Mutations in a nanobody designed against a Rhodococcus GDSL-like lipase

The target was a GDSL-like lipase/acylhydrolase family protein from an unclassified Rhodococcus.

Target sequence: MRSLIQLEALSADTDLVTVTIGANDINLVTTAPCCLNPLPERYGTSCADAFTAGGVDQQRPLVDQVAPQWGTALDEIRAHAPNAEIVVVGYGTYTPPGGCPDRQPMWPRGADYLQNVIDSVDDAMAAQARSRAMAFVDIRTVTSGHDICADVSRAHYAGVVPAESAVPLHPTALGMQAIGAYVAEQIR

Starting nanobody, numbered sequentially along the chain: QVQLVESGGGSVQAGGSLRLSCAASGNISNFAVIGWFRQGPGKEREGVASINMLLRQTYYTDSVKGRFTISQDNAKNTIYLQMNSLKPEDTAMYFCAGIYSSYNDDGRLLLRWYWGRGTQVTVSS

This is the structural model for those sequences.
Amino acid sequence: MRSLIQLEALSADTDLVTVTIGANDINLVTTAPCCLNPLPERYGTSCADAFTAGGVDQQRPLVDQVAPQWGTALDEIRAHAPNAEIVVVGYGTYTPPGGCPDRQPMWPRGADYLQNVIDSVDDAMAAQARSRAMAFVDIRTVTSGHDICADVSRAHYAGVVPAESAVPLHPTALGMQAIGAYVAEQIR
Amino acid sequence: QVQLVESGGGSVQAGGSLRLSCAASGNISNFAVIGWFRQGPGKEREGVASINMLLRQTYYTDSVKGRFTISQDNAKNTIYLQMNSLKPEDTAMYFCAGIYSSYNDDGRLLLRWYWGRGTQVTVSS
């Protein structure tokens, strides 16, 4: 996601900026595919085990190390829109506890691990927003129950299956609508 | 667009060996996970063996562990299933399949299943 490419459109006349950043900066996009497994869990080692080998989580410390760069990006947005309210919108709930290995090719511990990394991104981003007196909208509750394991008709995030979607693990049209309505409600 | 093409199937007596090949039209290293599935007569499709390309780990179901070996040859853009000590129960249509990872022009991760058409393996007693 190239959230900063639009800085040239911001001005002193801008009253409101909503922004989501962070996932591309922490290898989350490359980490999620490591957790895909087509065979039953009993036959292998989860990505959770791989990323926590030696008793130290390899992904969450990276979130903390990169988070100041997210703060710098927020400062840049404020410099380009000095009179705007800036609202940071987090990432949502992509998988339920335990995932749904019979519907999406992720093992339970891998799904839990991945969602925990996403939650860490949200927490760190919220801290960066709070230290700058910017609002943070947590969309995990509005997307809970509408994750990649939900029925396609109700899902706010696209799963890996069915395969015809070109944008798995991204918001659906229904999800974009629900998230947008929730954000609008929260900034009142 | 990626195509997966299996070859190497055929008939063999119990105790024999076969090697299946799966050639990919795209860069096989871009699969997050790729492997072999099979469907026997009147049975549901099941996974047999797979490679998690990013973690560099191989996985096998219990029924084939010790007898089958999955491997890859990046120069030939191909994965293999070496099947030894074949049993009549191994009779099935064998499919190569995996989840291919790529990035679009906006840098978004794209994940897509690709399935081969299958190759028949028949093991006679």

Every structure here, and every gain, loss or lack of change, was computed rather than measured.

Design 1. Ser50→Leu + Leu110→Lys was disfavored by the calculation relative to the starting nanobody, which remained the baseline. In the binder, Ser50 of CDR2 had only grazed the target's Pro38 and Leu39, while Leu110 of CDR3 lay against its Ala166 and Val167. The mutant could not be placed reliably. Leucine may have crowded the first site, or lysine's charge may have suited the nonpolar second site poorly, but the two effects could not be separated.

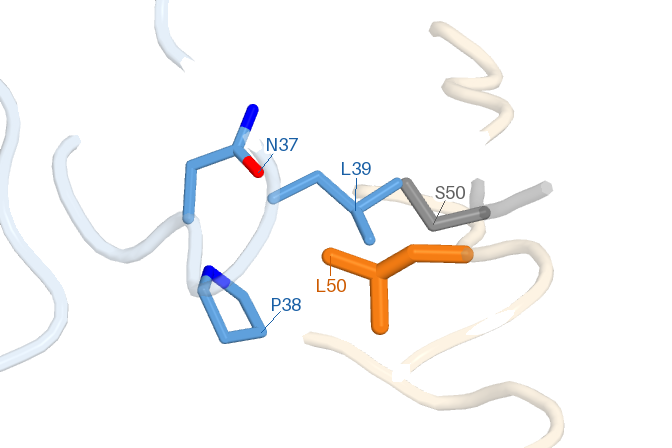
Ser50→Leu beside target Asn37, Pro38 and Leu39, with the old side chain in gray, the new one in orange and target residues in blue. Only one of the repeated predictions is pictured each time, with dashes for its possible hydrogen bonds; the text follows the consensus of the predictions, so the two can differ.

Design 2. With Tyr59→Trp, the modelled interface deteriorated, and the baseline was kept. This CDR2 tyrosine had rested against the target's Tyr43, Gly44 and Trp107 and hydrogen-bonded to the backbone of its Thr45. No dependable pose emerged with tryptophan, whose larger, rigid ring system may not have fitted among those neighbors.

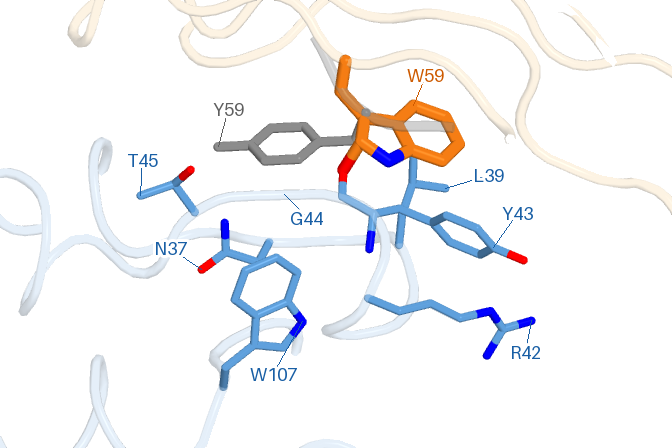
Tyr59→Trp among target Tyr43, Gly44, Thr45 and Trp107.

Design 3. Asn52→Leu made the nanobody less likely to bind, by the model, and was dropped. The asparagine, in CDR2, had formed a hydrogen bond to the backbone of target Cys34. Leucine is similar in size but has no side-chain donor or acceptor, so the loss of that bond could explain why the mutant's position on the target became uncertain.

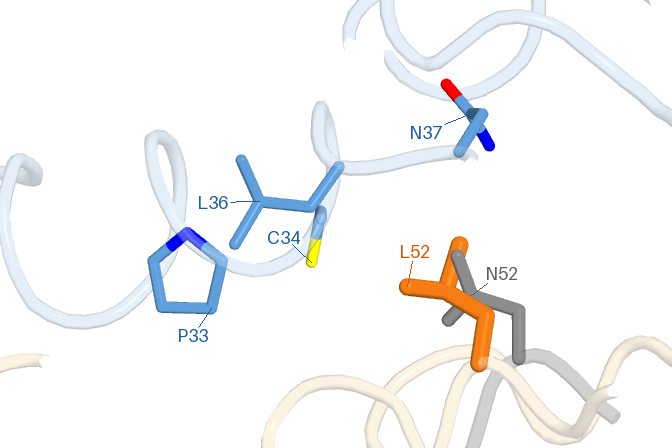
Asn52→Leu next to target Pro33, Cys34, Leu36 and Asn37.

Design 4. Leu111→Ile was expected to give a weaker binder and was not retained. This CDR3 leucine had nestled into a hydrophobic patch formed by the target's Pro33, Leu36, Val160 and Pro168, and its replacement left no convincing complex. Isoleucine is just as nonpolar but branches closer to the backbone, which suggests that the patch was sensitive to shape.

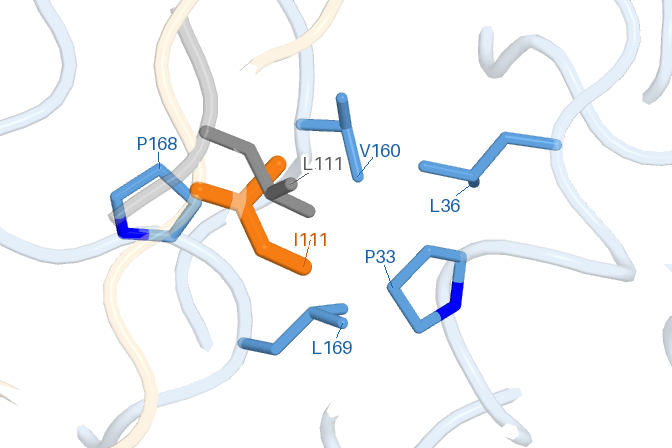
Leu111→Ile with target Pro33, Leu36, Val160 and Pro168.

Design 5. Trp113→Met was disfavored by the calculation, leaving the baseline unchanged. The CDR3 tryptophan had made only glancing contact with target Pro38, Val160 and Val161, yet the methionine mutant had no well-defined pose. Such light contacts hardly explain the result. The ring may have helped support the binder's own loop in a way that a flexible chain could not.

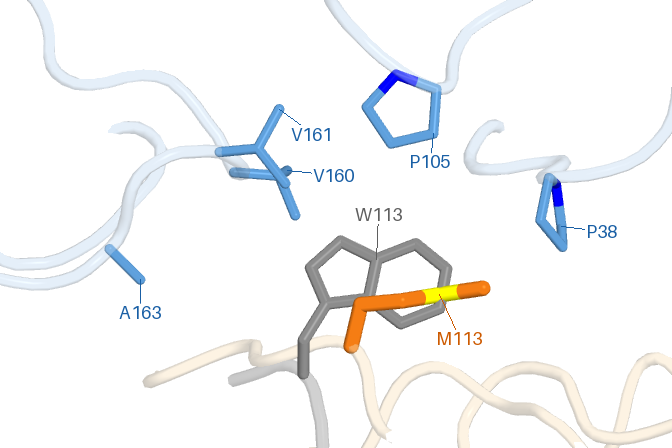
Trp113→Met near target Pro38, Val160 and Val161.

Design 6. Trp113→Glu also lowered the modelled likelihood of binding and was discarded. It put a negative charge where tryptophan had brushed the target's nonpolar Pro38, Val160 and Val161, and the binding mode was again unresolved. Because uncharged methionine had also been disfavored, losing the large aromatic ring seemed a better shared explanation than charge.

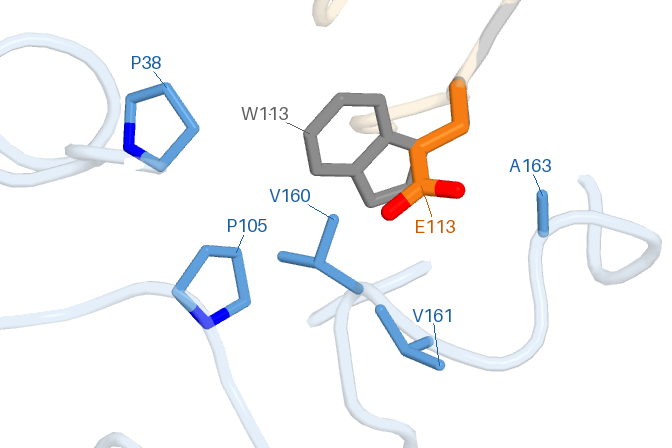
Trp113→Glu, laid onto the earlier design's pose, near target Pro38, Val160 and Val161.

Design 7. Val33→Leu caused the modelled interface to deteriorate, so valine stayed. From CDR1 of the binder, it had pressed against the target's Leu36 and Pro38. The leucine mutant could not be positioned with any certainty. Since the chemistry was still hydrophobic, the extra length may simply have been too much for a close fit.

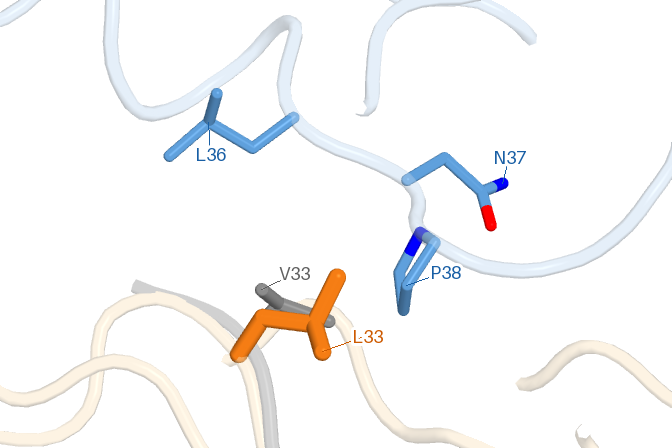
Val33→Leu facing target Leu36, Asn37 and Pro38.

Design 8. Asn52→Gly yielded a nanobody predicted to bind more weakly, and the baseline stood. Glycine removed the side chain that had hydrogen-bonded to the main chain of target Cys34, and no trustworthy pose remained. It may also have loosened CDR2, but what it shared with leucine was the absence of a polar side chain.

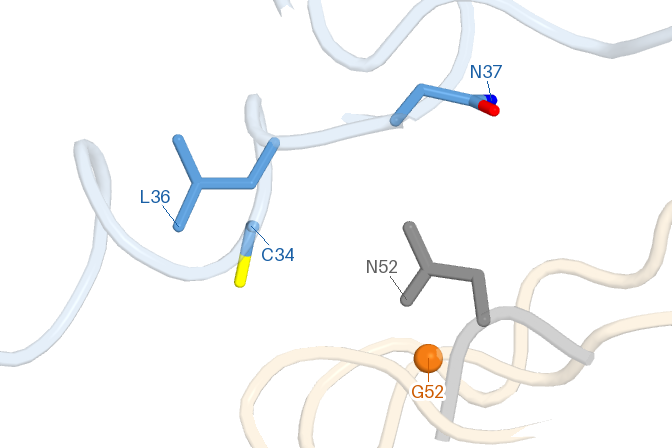
Asn52→Gly beside target Cys34, Leu36 and Asn37.

Design 9. Leu109→Tyr + Leu111→Ile was less likely to bind, by the model, and neither mutation was kept. Both CDR3 leucines had touched target Pro33, with Leu109 also reaching the target's Val29 and Leu111 its Leu36, Val160 and Pro168. The mutant's placement was unreliable. Leu111→Ile had already been disfavored alone, so this said little about tyrosine at position 109.

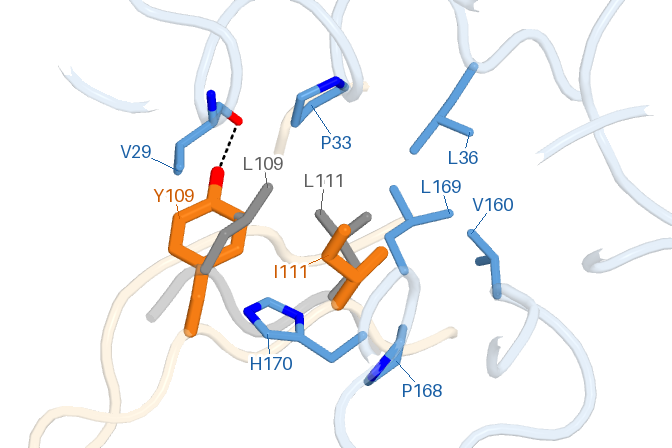
Leu109→Tyr + Leu111→Ile with target Val29, Pro33, Leu36, Val160 and Pro168.

Design 10. Asn52→Trp + Asp106→Gly was disfavored by the calculation and set aside. The binder's Asn52 had bonded to the target's Cys34 backbone, whereas Asp106 in CDR3 had scarcely reached target Arg2. No credible complex was obtained. A bulky indole would be a poor substitute for a small amide, in keeping with the earlier results at position 52, though the glycine could also have contributed.

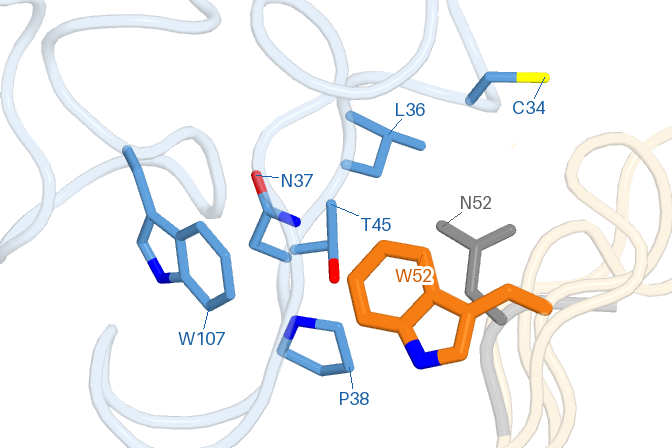
Asn52→Trp near target Cys34, Leu36, Asn37 and Pro38.

Design 11. With Asn52→Gln, the modelled interface improved, and this became the new baseline. Glutamine preserved the hydrogen bond to the backbone of target Cys34, added one to the backbone of Pro33, and also packed against Cys34. Elsewhere, the binder's Gln57 came to rest on target Thr45, and its Ile99 on target Val161. Keeping the amide while extending it by a methylene apparently gave better access to the target's main chain at the end of a helix, where backbone groups often lack partners.

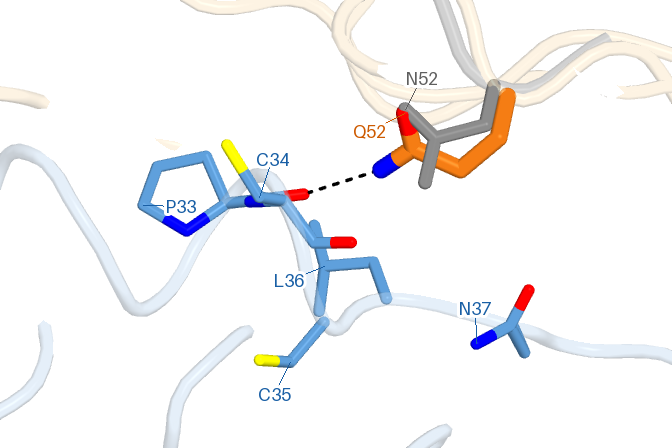
Asn52→Gln alongside target Pro33, Cys34, Cys35 and Leu36.

Design 12. Arg108→Glu was expected to make a stronger binder and was carried forward together with Gln52. In the baseline, this CDR3 arginine had lain against target Val167 and His170 and hydrogen-bonded to the histidine. Glutamate kept only the Val167 contact, and the binder's Leu110 lost its own packing on that valine. The contacts therefore did not explain the gain. The reversed charge or shorter side chain may have suited the loop's surroundings better.

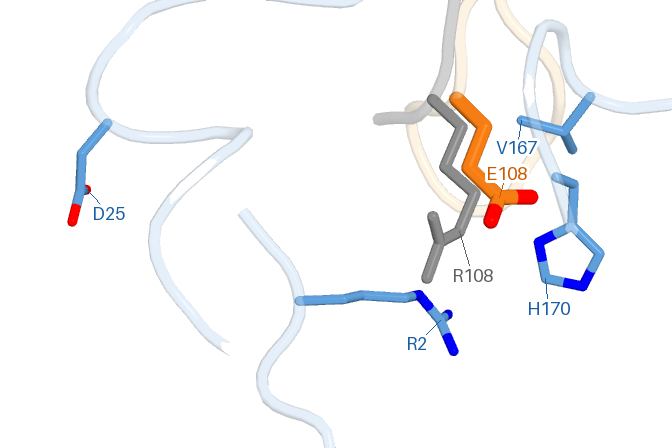
Arg108→Glu with target Arg2, Asp25, Val167 and His170.

Design 13. Leu55→Phe was strongly disfavored by the calculation, and the baseline carrying Gln52 and Glu108 was retained. This CDR2 leucine had sat against the target's Cys34, Cys47 and Ala50, all helical residues with small side chains. Phenylalanine left the complex poorly defined, perhaps because a broad, flat ring could not follow the surface as leucine had.

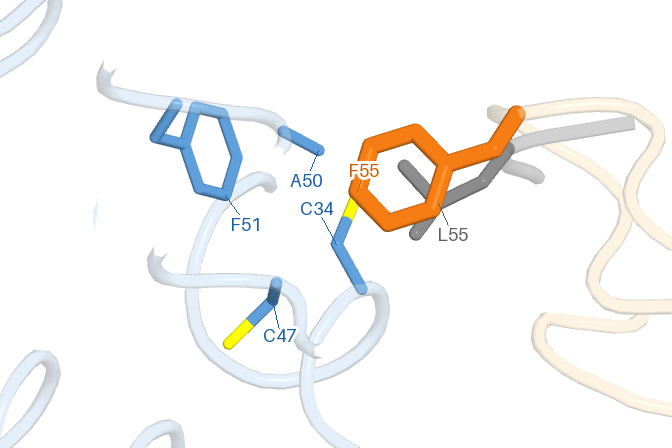
Leu55→Phe against target Cys34, Cys47, Ala50 and Phe51.

Design 14. Gln52→Leu + Leu110→Phe was far less likely to bind, by the model, and was not adopted. In the current baseline, Gln52 had packed on target Cys34 and hydrogen-bonded to the backbone of Pro33, Cys34 and Leu36. The binder's Leu110 had only skimmed target Ser165, Ala166 and Val167. The mutant found no reliable pose. Losing the amide was the likelier cause, given the earlier result with leucine at position 52, but the phenylalanine was never tested alone.

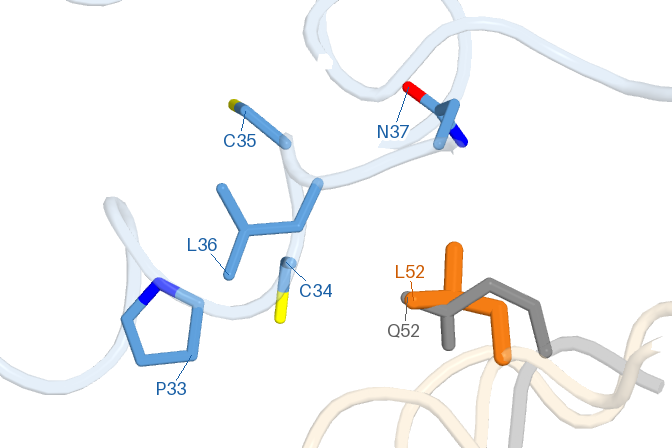
Gln52→Leu beside target Pro33, Cys34, Cys35 and Leu36.

Design 15. Ile99→Phe made the modelled interface deteriorate sharply, so isoleucine was kept. It had projected from CDR3 to meet the target's Leu36 and Val161. With phenylalanine, the nanobody's orientation could no longer be established. These nonpolar partners should suit either residue chemically, so a lack of room for the ring was a plausible explanation.

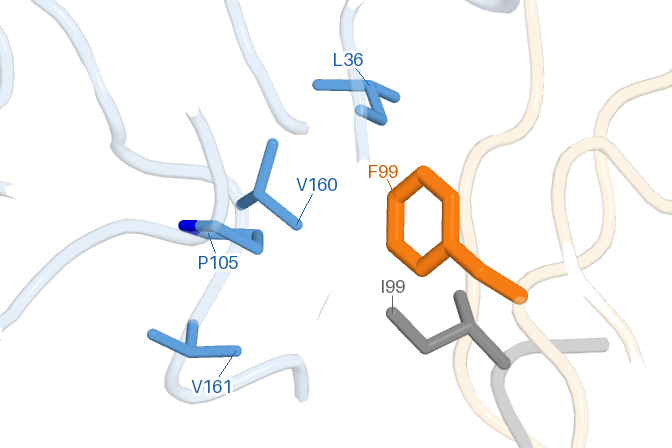
Ile99→Phe among target Leu36, Pro105, Val160 and Val161.

Design 16. Ser50→Asn + Tyr59→Ile was favored by the calculation and became the baseline. Where the binder's serine had just brushed target Pro38 and Leu39, asparagine formed a hydrogen bond to target Asn37. The binder's Tyr59 had lain against target Asn37, Gly44 and Trp107 and bonded to the Thr45 backbone. Isoleucine kept the Trp107 contact and otherwise packed on target Leu39 and Tyr43, while the binder's Gln57 took over hydrogen bonding to the Thr45 backbone. The binder's Leu110 also regained target Val167, and its Leu55 lost target Ala50. The smaller isoleucine may have made room for the neighboring amides, but neither mutation could be credited individually.

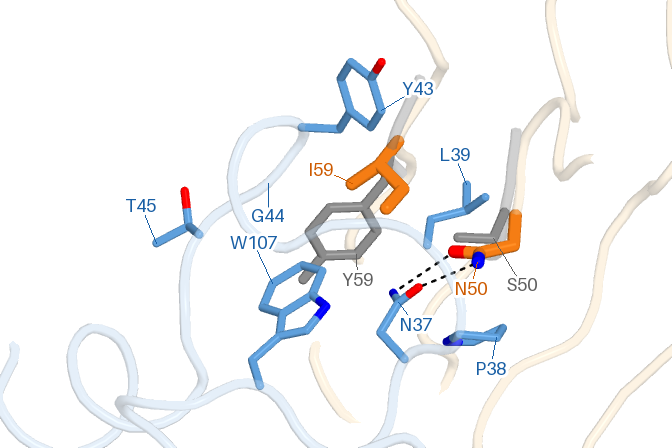
Ser50→Asn + Tyr59→Ile with target Asn37, Leu39, Tyr43, Thr45 and Trp107.

Design 16 was the best overall, combining Ser50→Asn + Asn52→Gln + Tyr59→Ile + Arg108→Glu. It had a confidently modelled interface and was expected to be a much stronger binder than the starting nanobody.

Final sequence: QVQLVESGGGSVQAGGSLRLSCAASGNISNFAVIGWFRQGPGKEREGVANIQMLLRQTIYTDSVKGRFTISQDNAKNTIYLQMNSLKPEDTAMYFCAGIYSSYNDDGELLLRWYWGRGTQVTVSS

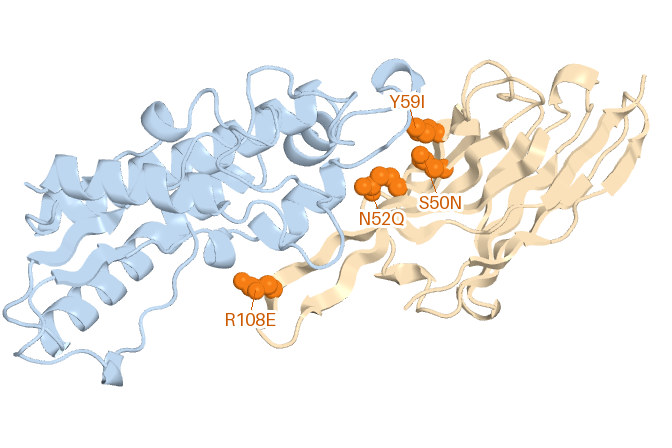
The whole final complex, with the target in pale blue, the binder in pale orange and the side chains that differ from the start as orange spheres.

For this target, the predictions favored well-placed amides in CDR2, surrounded by closely fitted hydrophobic side chains. The clearest preference was for glutamine at binder position 52, bonding to the target's backbone at Pro33, Cys34 and Leu36. In the best design it was joined by Asn50, bonded to target Asn37, and Gln57, bonded to the target's Thr45 backbone. Asn50 was favored as a pair with Ile59, which covered target Leu39, Tyr43 and Trp107.

The preferred nonpolar residues were mostly aliphatic: binder Val33 on target Pro38, Leu55 on Cys34 and Cys47, Ile99 on Leu36, Pro105 and Val161, and Leu111 on Pro33, Val160, Val161 and Pro168. The binder's Leu54, Leu109 and Leu110 and its framework residues Phe37, Thr61 and Asp62 added packing, though none was tested alone. The calculations also favored keeping Trp113, which ended up against target Pro38, and placing glutamate rather than arginine at binder position 108.

By these predictions, a binder should avoid losing the amide at 52, the aromatic ring at 113 or the leucine shape at 111. Extra bulk was disfavored as well, whether leucine at 33, phenylalanine at 55 or 99, or tryptophan at 59.